# Nanobody contacts at an aromatic pocket of a peptidyl-prolyl cis-trans isomerase

The site on this peptidyl-prolyl cis-trans isomerase posed a problem of mixed chemistry: a pocket of aromatic and aliphatic side chains, bordered by loops bearing polar groups. A binder had to cover the nonpolar surface without stranding those groups away from water. All structures and binding effects reported here were computed, and none was tested experimentally.

Target sequence: MATATFTKVVIKQGTGEPVQTGRSITVHALGQQLVDGKKVKFWSTKDPGQKAFTYQAGMGKVIRGWDDGCMTMRVGETAELTIPGKYGYPDGLSAWSIARNATLVFEIEILSQK

Starting nanobody: QVQLVESGGGLVQTGDSLRLSCAASGRTFSLQAMGWFRQAPGKERELVAAIYFSDGKTYYADFAKGRFTISRDNAKNMLYLRMSSLKPEDTAVYYCAANENPLFFEYARSIDYWGQGTQVTVSS

In silico complex, binder last:
């Protein structure tokens, strides 16, 4: 069986363009990891000193589960993406206390696409 | 705002060593990662090495492992890259990079602050 790179729960439907490979998208994001089944925040674009994040969609510029998940979204959409550790940071990321193979949960809002 | 100024590039021969320096100034207290990228002609910028401030851990691209060493002097806000056993393939503009958020630091499009770059040329 193939393991999905993400699962998705739509929080707010978007009415804009679908995200398209190669286009630059700008998002707000809340990053969490599951610790004993509970969401524990590690980062947000809305934290002090942070800003909305812009990247080229579908081009491997972010972790795989995020990239694949956002490719299913539309401008104006907010969704929660649950990403297995294999498609996130399988070795962890100590700077943000992301544990090895942690399941990641990102709430992502697509603000714009250029 | 953060300003990054690289120095130490130049023309060297195959097998030589070279140390690059990057001076950081401005609101440096907010930085959580720094590193080096390089860009050869006609290629995209690629990560060379990174250091994460919270725990001092380092990352090296495969081509850099065993040859390059990243280090930081926190008191002086200096980042260094010692390059040894240089090859013509290492010829590139080397850029100092810094982020307030270390997430996705390995991706050039995620970098908050860039230096102007310093040219390293390795002749046969």
């Amino acid at each position: 069986m193939a393991t999905a790179t993400f699962t998705k729960v739509v929080i707010k439907q978007g009415t804009g363009e679908p995200v398209q490979t190669g286009r630059s998208i700008t998002v707000h994001a809340l990053g969490q990891q599951l610790v004993d089944g509970k969401k524990v925040k590690f980062w947000s674009t809305k934290d002090p000193g942070q800003k909305a994040f812009t990247y080229q969609a579908g081009m491997g510029k972010v972790i795989r589960g995020w990239d694949d998940g956002c490719m299913t979204m539309r401008v104006g959409e907010t969704a929660e993406l649950t990403i297995p550790g294999k498609y996130g940071y399988p070795d962890g990321l100590s700077a943000w206390s992301i544990a090895r193979n942690a399941t990641l949960v990102f709430e992502i809002e697509i603000l714009s696409q250029k | 705002q953060v300003q990054l100024v690289e120095s130490g590039g130049g023309l060297v021969q195959t097998g030589d060593s070279l140390r690059l320096s990057c001076a950081a100034s401005g609101r440096t207290f907010s930085l959580q990662a720094m590193g080096w990228f390089r860009q050869a002609p006609g290629k995209e910028r690629e990560l060379v090495a990174a250091i994460y401030f919270s725990d001092g851990k380092t990352y090296y691209a495969d081509f850099a492992k065993g040859r390059f060493t990243i280090s930081r002097d926190n008191a002086k806000n200096m980042l260094y890259l010692r390059m040894s056993s240089l090859k013509p393939e290492d010829t590139a503009v080397y850029y100092c990079a810094a982020n307030e958020n270390p997430l996705f630091f390995e991706y050039a499009r995620s970098i908050d602050y860039w230096g102007q770059g310093t040219q390293v040329t390795v002749s046969s």

Residues are numbered sequentially along each chain, not by an antibody scheme. Initially, binder Leu103 and Phe104 in CDR3 occupied the pocket, while binder Tyr52 and Pro102 lay at its rim. Each round changed the template, the best binder up to that point, and was compared with it.

## CDR2 and the pocket rim

Round 1 evaluated Tyr52→Phe + Pro102→Ala, where the original residues rested against target Ala95 and Trp96, respectively. This binder was predicted to bind about as strongly as the template and was not adopted. Both contacts persisted, and binder Leu103 also reached target Trp96. Neither the tyrosine hydroxyl nor the proline ring seemed essential here.

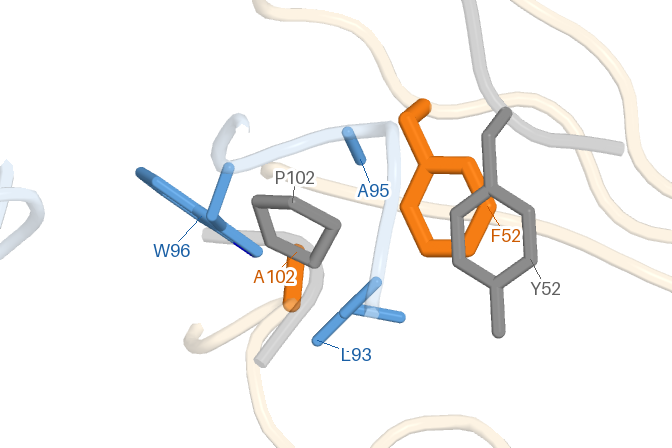
Tyr52→Phe + Pro102→Ala near target Leu93, Ala95 and Trp96, with old side chains gray, new ones orange and target residues blue. Here and below, any dashes link polar atoms that lie close in one sampled model; some don't hold up in repeat predictions, and the text doesn't count them.

Round 2 introduced Ser30→Thr + Ser54→Ile + Asp55→Leu at CDR1 and CDR2 positions lacking steady target contact. Under these changes, predicted affinity went up, and the variant became the template. Thr30 grazed target Lys51, Ile54 brushed target Pro48, Gly49 and Gln50, and both Leu55 and binder Leu103 met target Trp96. Leucine plausibly suited that indole better than a charged aspartate, although no change was isolated.

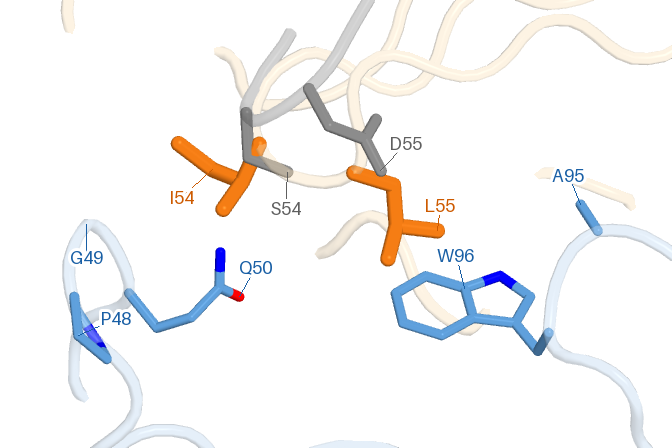
Ser54→Ile + Asp55→Leu near target Pro48, Gly49, Gln50, Ala95 and Trp96, with the old binder superposed on the new pose.

Round 3 combined Tyr52→Phe + Lys57→Gly. Tyr52 lay against target Ala95 and Trp96, and Lys57 lightly touched target Ala95. Per the model, the pair probably lowered affinity, and it was dropped. No reliable binding geometry emerged. Because Phe52 had been tolerated earlier, suspicion fell on Gly57, which may have loosened CDR2.

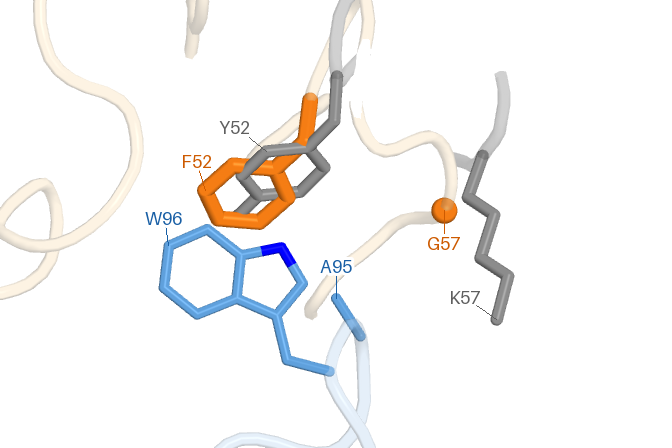
Tyr52→Phe + Lys57→Gly beside target Ala95 and Trp96.

## CDR3 in and around the pocket

Round 4 made Ile54→Val + Pro102→Tyr + Ser110→Arg. Ile54 had skimmed the target's Pro48–Gln50 loop, Pro102 had contacted target Trp96, and Ser110 had hydrogen-bonded to the backbone of target Lys61. With these changes, the binder was predicted to bind far less tightly, so the template stood. The variant could not be placed reliably. Arginine may have been too long to replace serine's bond, or tyrosine too bulky for the rim.

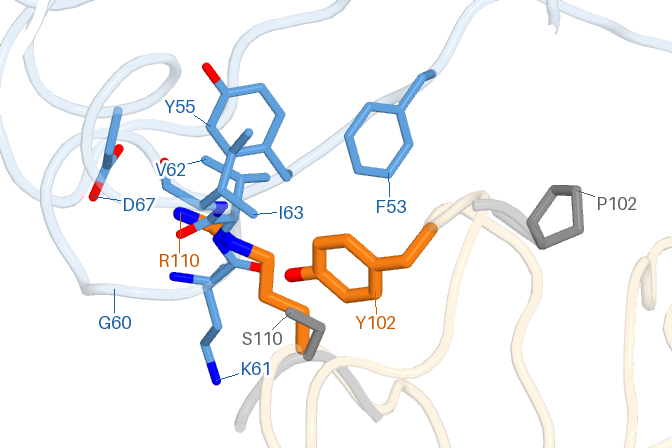
Pro102→Tyr + Ser110→Arg, superposed on the earlier pose, near target Phe53, Gly60, Lys61, Val62 and Ile63.

Round 5 evaluated Tyr107→Arg + Ser110→Asp, replacing a ring against target Val62 and the serine bonded to target Lys61. This binder was expected to bind much more weakly and was discarded. Its position on the target was uncertain. Arginine probably matched valine poorly, and aspartate could not donate a hydrogen bond as serine could.

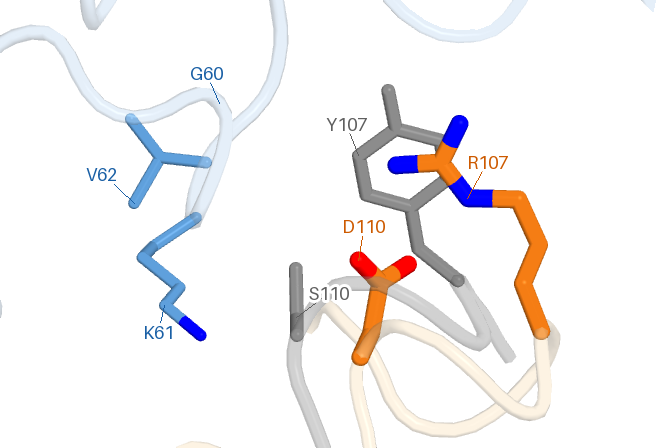
Tyr107→Arg + Ser110→Asp near target Gly60, Lys61 and Val62.

Round 6 tested Leu103→Gly + Glu106→Ile. Leu103 nestled among target Phe42, Trp43, Trp96 and Phe106, with its backbone hydrogen-bonded to target Tyr89, whereas Glu106 only grazed target Leu93. Under this pair, computed affinity fell sharply, and neither change was kept. No dependable complex was obtained. Emptying the aromatic cluster of its leucine was the likelier cause, though not separately tested.

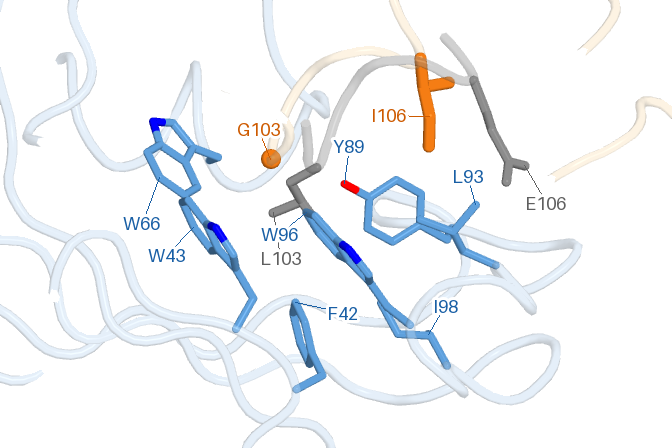
Leu103→Gly + Glu106→Ile among target Phe42, Trp43, Tyr89, Leu93 and Trp96.

Round 7 made Glu100→Met + Asn101→Gly + Glu106→Met. The glutamates lightly touched target Lys51 and Leu93, respectively, and Asn101 lay against target Trp43 and Phe53. Per the model, these changes probably lowered affinity greatly, and they were set aside. The binding mode was unresolved. Gly101 may have both removed contact and made CDR3 too flexible, but the methionines could also have contributed.

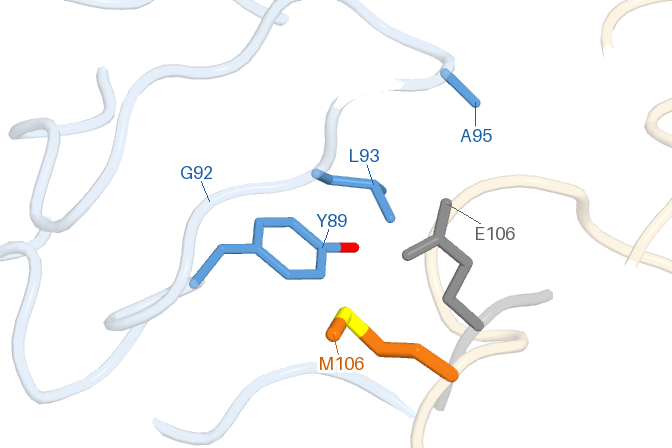
Glu106→Met near target Tyr89, Gly92, Leu93 and Ala95.

Round 8 introduced Lys57→Arg + Phe104→Arg + Ser110→Asn. Phe104 sat among target Phe53, Val62, Ile63, Trp66 and Tyr89, while Lys57 skimmed target Ala95 and Ser110 bonded to target Lys61. With these changes, the binder appeared in the model to bind far less tightly and was rejected. It had no well-defined placement. Burying arginine's charge in a nonpolar pocket was the most plausible penalty.

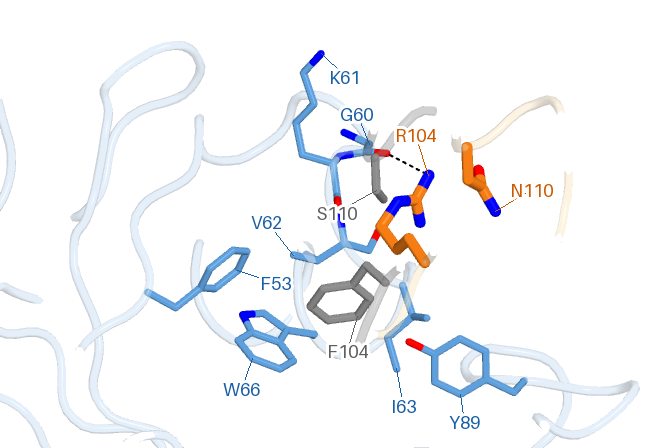
Phe104→Arg + Ser110→Asn near target Phe53, Lys61, Val62, Ile63, Trp66 and Tyr89.

Round 9 evaluated Ile54→Val + Tyr59→Gln + Phe104→Val. Besides the pocket phenylalanine, this altered light contacts from Ile54 to target Pro48–Gln50 and from Tyr59 to target Ser94 and Ala95. Predicted binding was much weaker, and the template was retained. Again no trustworthy complex emerged. Valine, though nonpolar, was probably too small to fill the pocket, but the accompanying changes left this uncertain.

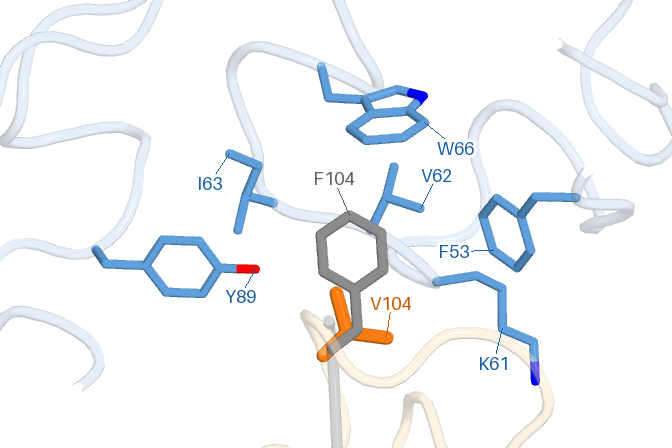
Phe104→Val among target Phe53, Val62, Ile63, Trp66 and Tyr89.

## The target loops flanking the pocket

Round 10 paired Tyr59→Met + Glu106→Asn. Tyr59 had only brushed target Ser94 and Ala95, and Glu106 target Leu93. Under these changes, modeled affinity rose, and both entered the template. Met59 settled against target Leu93 and Ala95, Asn106 against target Tyr89 and Leu93, and binder Lys57 against target Ala95. A flexible nonpolar chain and a shorter, neutral amide may have fitted this largely hydrophobic loop more closely.

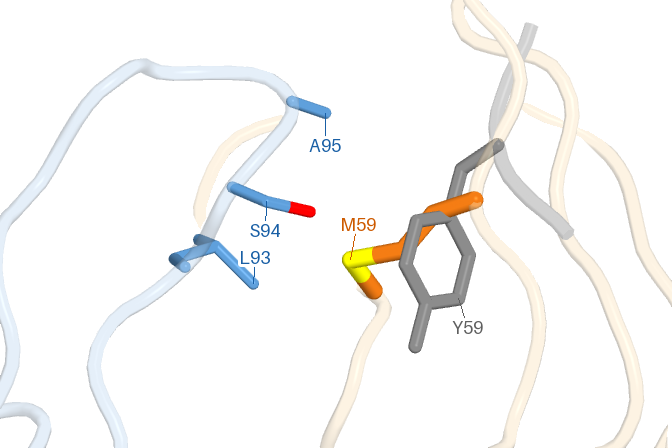
Tyr59→Met beside target Leu93, Ser94 and Ala95.

Round 11 tested Arg109→Glu, at a residue in slight contact with target Gly60 and Lys61. Per the model, the charge reversal probably lowered affinity, and it was not kept. The backbone of Glu109 nevertheless formed a hydrogen bond to target Lys61. The contacts did not explain the loss.

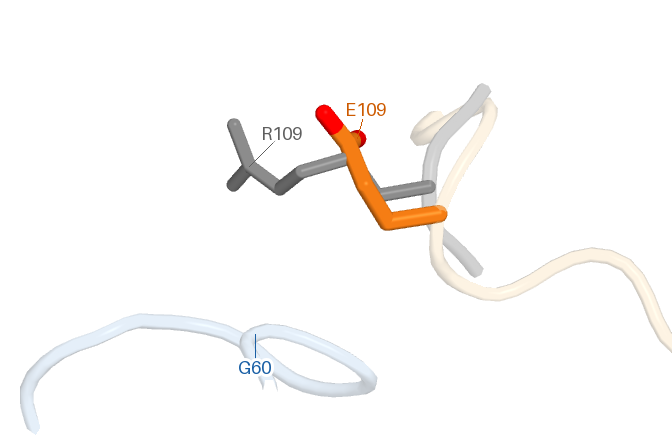
Arg109→Glu near target Gly60.

Round 12 made Pro102→Glu, replacing the proline against target Trp96. With this change, the binder was predicted to bind far more tightly and became the template. Glu102 kept the Trp96 contact and hydrogen-bonded to target Gln50. Binder Ile54 also closed on target Gln50, and binder Thr30 gained a backbone hydrogen bond to target Lys51. Binder Lys57, Met59 and Phe104 lost packing against target Ala95, Leu93 and Ile63, respectively. Since alanine had brought no evident gain in round 1, the benefit probably came from glutamate's reach and polar tip rather than from removing proline.

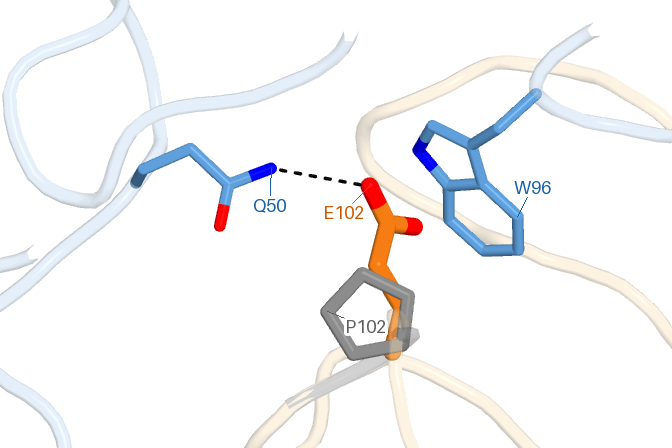
Pro102→Glu with target Gln50 and Trp96.

## The pocket floor and its edges

Round 13 evaluated Phe104→Lys, at the ring now contacting target Phe53, Val62 and Trp66. This binder was predicted to bind far more weakly and was discarded. It could not be positioned with any certainty. This single change supported the inference from rounds 8 and 9 that the pocket favored a large, uncharged side chain.

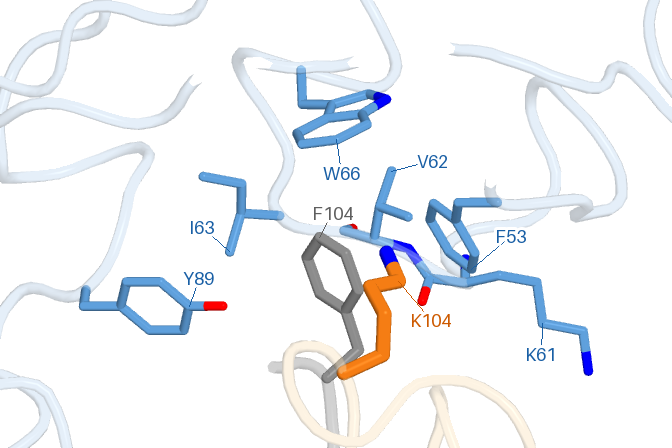
Phe104→Lys, superposed on the earlier pose, among target Phe53, Val62, Ile63, Trp66 and Tyr89.

Round 14 combined Tyr52→Val + Ile54→His + Met59→Trp. Tyr52 had covered target Ala95 and Trp96, Ile54 target Gly49 and Gln50, and Met59 target Ala95. Under these changes, predicted affinity dropped steeply, and the template stood. His54 hydrogen-bonded to the backbone of target Pro48, and binder Gln32 and Phe104 gained contacts. However, Val52 retained only target Trp96, Trp59 merely grazed target Leu93 and Ala95, and binder Leu55 and Asn106 lost target Ala95 and Leu93, respectively. Poorer coverage of that loop apparently outweighed the gains.

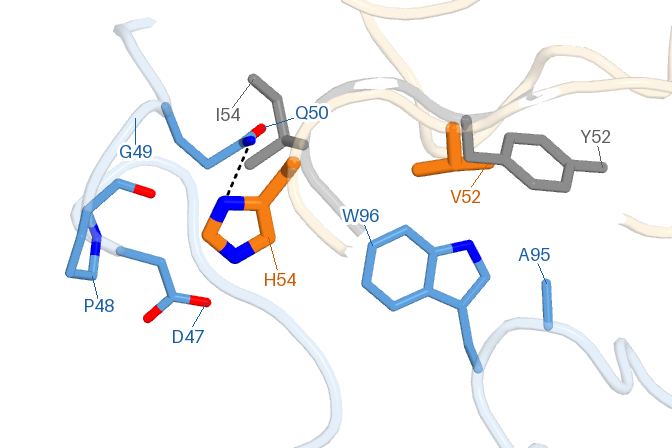
Ile54→His + Tyr52→Val near target Pro48, Gly49, Gln50, Ala95 and Trp96.

Round 15 tested Asn101→Gln, lengthening an amide that lay against target Phe53. Per the model, this probably did not alter affinity, and it was not adopted. Gln101 contacted target Trp43 and Phe53 and hydrogen-bonded to target Trp43 and Gln50. The new bonds may only have repaid the cost of dehydrating and ordering a longer side chain.

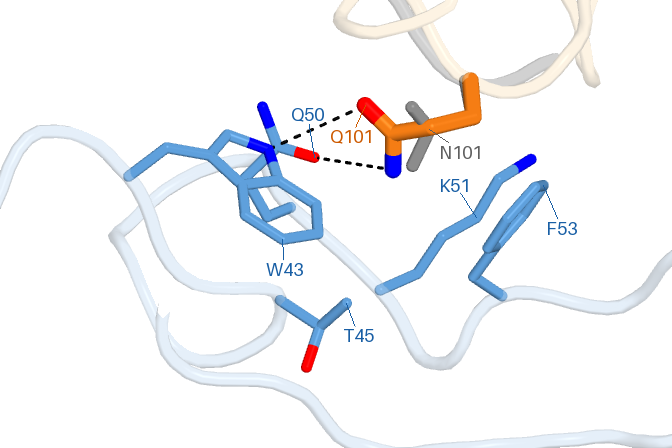
Asn101→Gln near target Trp43, Gln50 and Phe53.

Round 16 made Phe29→Ser + Asn101→Gln + Arg109→Glu. Phe29 had no persistent target contact, Asn101 met target Phe53, and Arg109 skimmed target Gly60 and Lys61. With these changes, the modeled binder appeared to bind about as tightly, leaving the template unchanged. Gln101 again reached target Trp43, Phe53 and Gln50, while Ser29 and Glu109 behaved like their predecessors. The penalty seen for Glu109 in round 11 therefore seemed to depend on context.

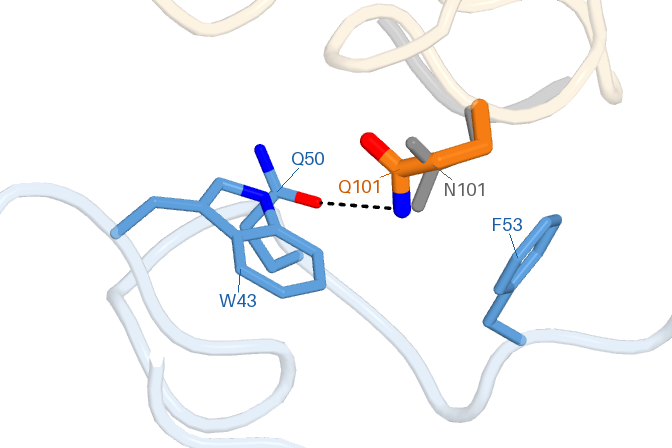
Asn101→Gln with target Trp43, Gln50 and Phe53.

Round 17 evaluated Lys57→Leu + Asn101→Trp + Glu102→Leu. Lys57 had hydrogen-bonded to the backbone of target Ala95, Asn101 had touched target Phe53, and Glu102 had bridged target Gln50 and Trp96. This binder was expected to bind much more weakly and was rejected. No credible arrangement was found. The leucine side chains could not supply either hydrogen bond, and tryptophan may have crowded the pocket edge.

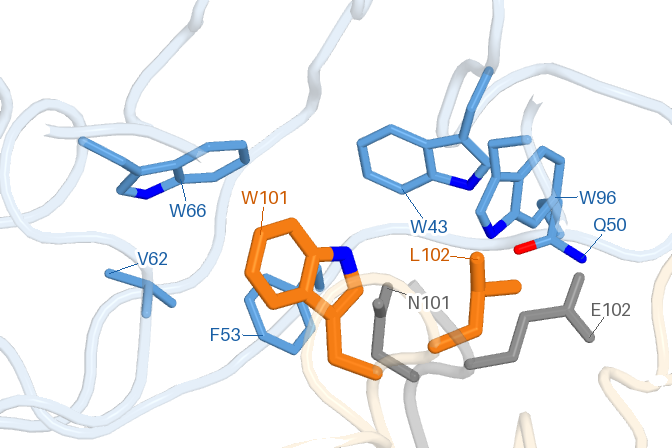
Asn101→Trp + Glu102→Leu near target Trp43, Gln50, Phe53 and Trp96.

## CDR2 against target Ala95 and Trp96

Round 18 tested Tyr52→Gly, removing the ring that lay over target Ala95 and Trp96. Under this change, computed affinity fell markedly, and it was dropped. Gly52 made no lasting contact. Although binder Lys57 moved against target Ala95, binder Leu55 lost that residue, and binder Gln32 and Ile54 lost target Gln50. The ring probably supported its neighbors as well as covering the target.

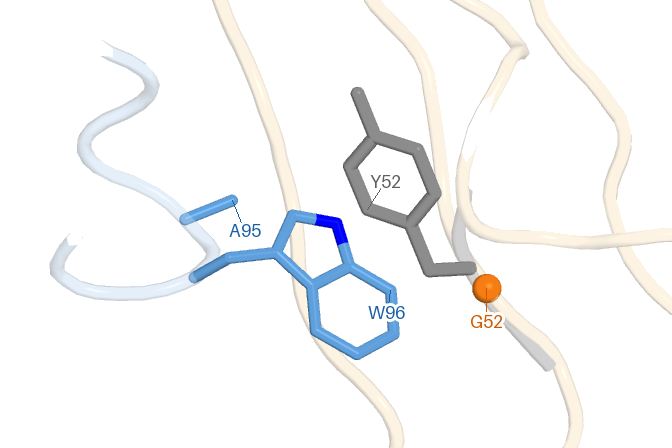
Tyr52→Gly beside target Ala95 and Trp96.

Round 19 made Leu55→Ile, at a side chain that also rested on target Ala95 and Trp96. Per the model, this probably left affinity unchanged, and leucine was retained. Ile55 preserved both contacts, while binder Lys57 gained packing against target Ala95 and binder Gln32 lost its bond to target Gln50. This patch seemed indifferent to where the side chain branched.

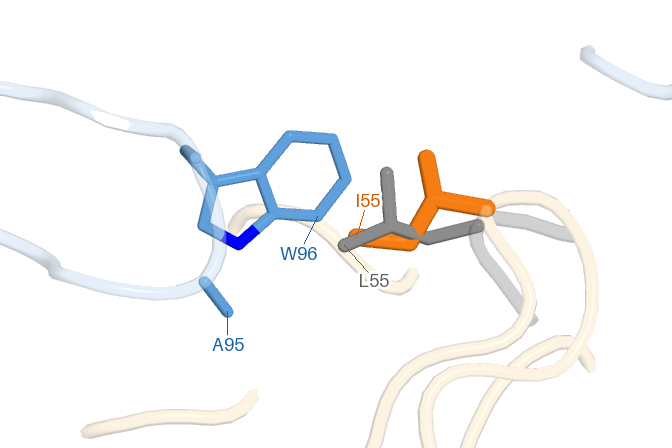
Leu55→Ile beside target Ala95 and Trp96.

## The interface as a whole

The best design was the round 12 variant, carrying Ser30→Thr + Ser54→Ile + Asp55→Leu + Tyr59→Met + Pro102→Glu + Glu106→Asn. Its interface was modeled with confidence, and it was predicted to bind far more strongly than the starting nanobody.

Final nanobody: QVQLVESGGGLVQTGDSLRLSCAASGRTFTLQAMGWFRQAPGKERELVAAIYFILGKTMYADFAKGRFTISRDNAKNMLYLRMSSLKPEDTAVYYCAANENELFFNYARSIDYWGQGTQVTVSS

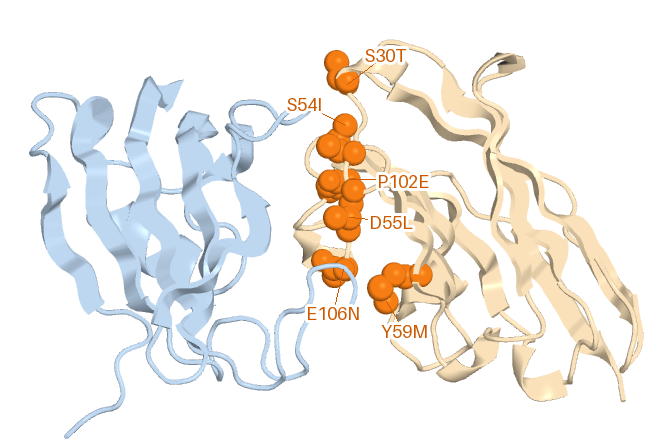
The final complex, with the target pale blue, the binder pale orange and side chains differing from the start shown as orange spheres.

The predictions favored a nonpolar core in CDR3: binder Leu103 among target Phe42, Trp43, Trp96 and Phe106, and binder Phe104 against target Phe53, Val62 and Trp66. At target Ala95 and Trp96, they favored an aromatic ring at binder position 52 and leucine or isoleucine at 55. Binder Met59 and Asn106, introduced together, suited the same loop.

The rim called for well-placed polar groups, above all binder Glu102 reaching target Gln50. Either asparagine or glutamine served at binder position 101. Binder Lys57 and Ser110 bonded to the target backbone and, like binder Tyr107, seemed worth keeping, although they were only replaced alongside other changes. The predictions argued against charge at binder position 104, against shrinking binder residues 52, 103 or 104, and against assuming that an added hydrogen bond would strengthen binding.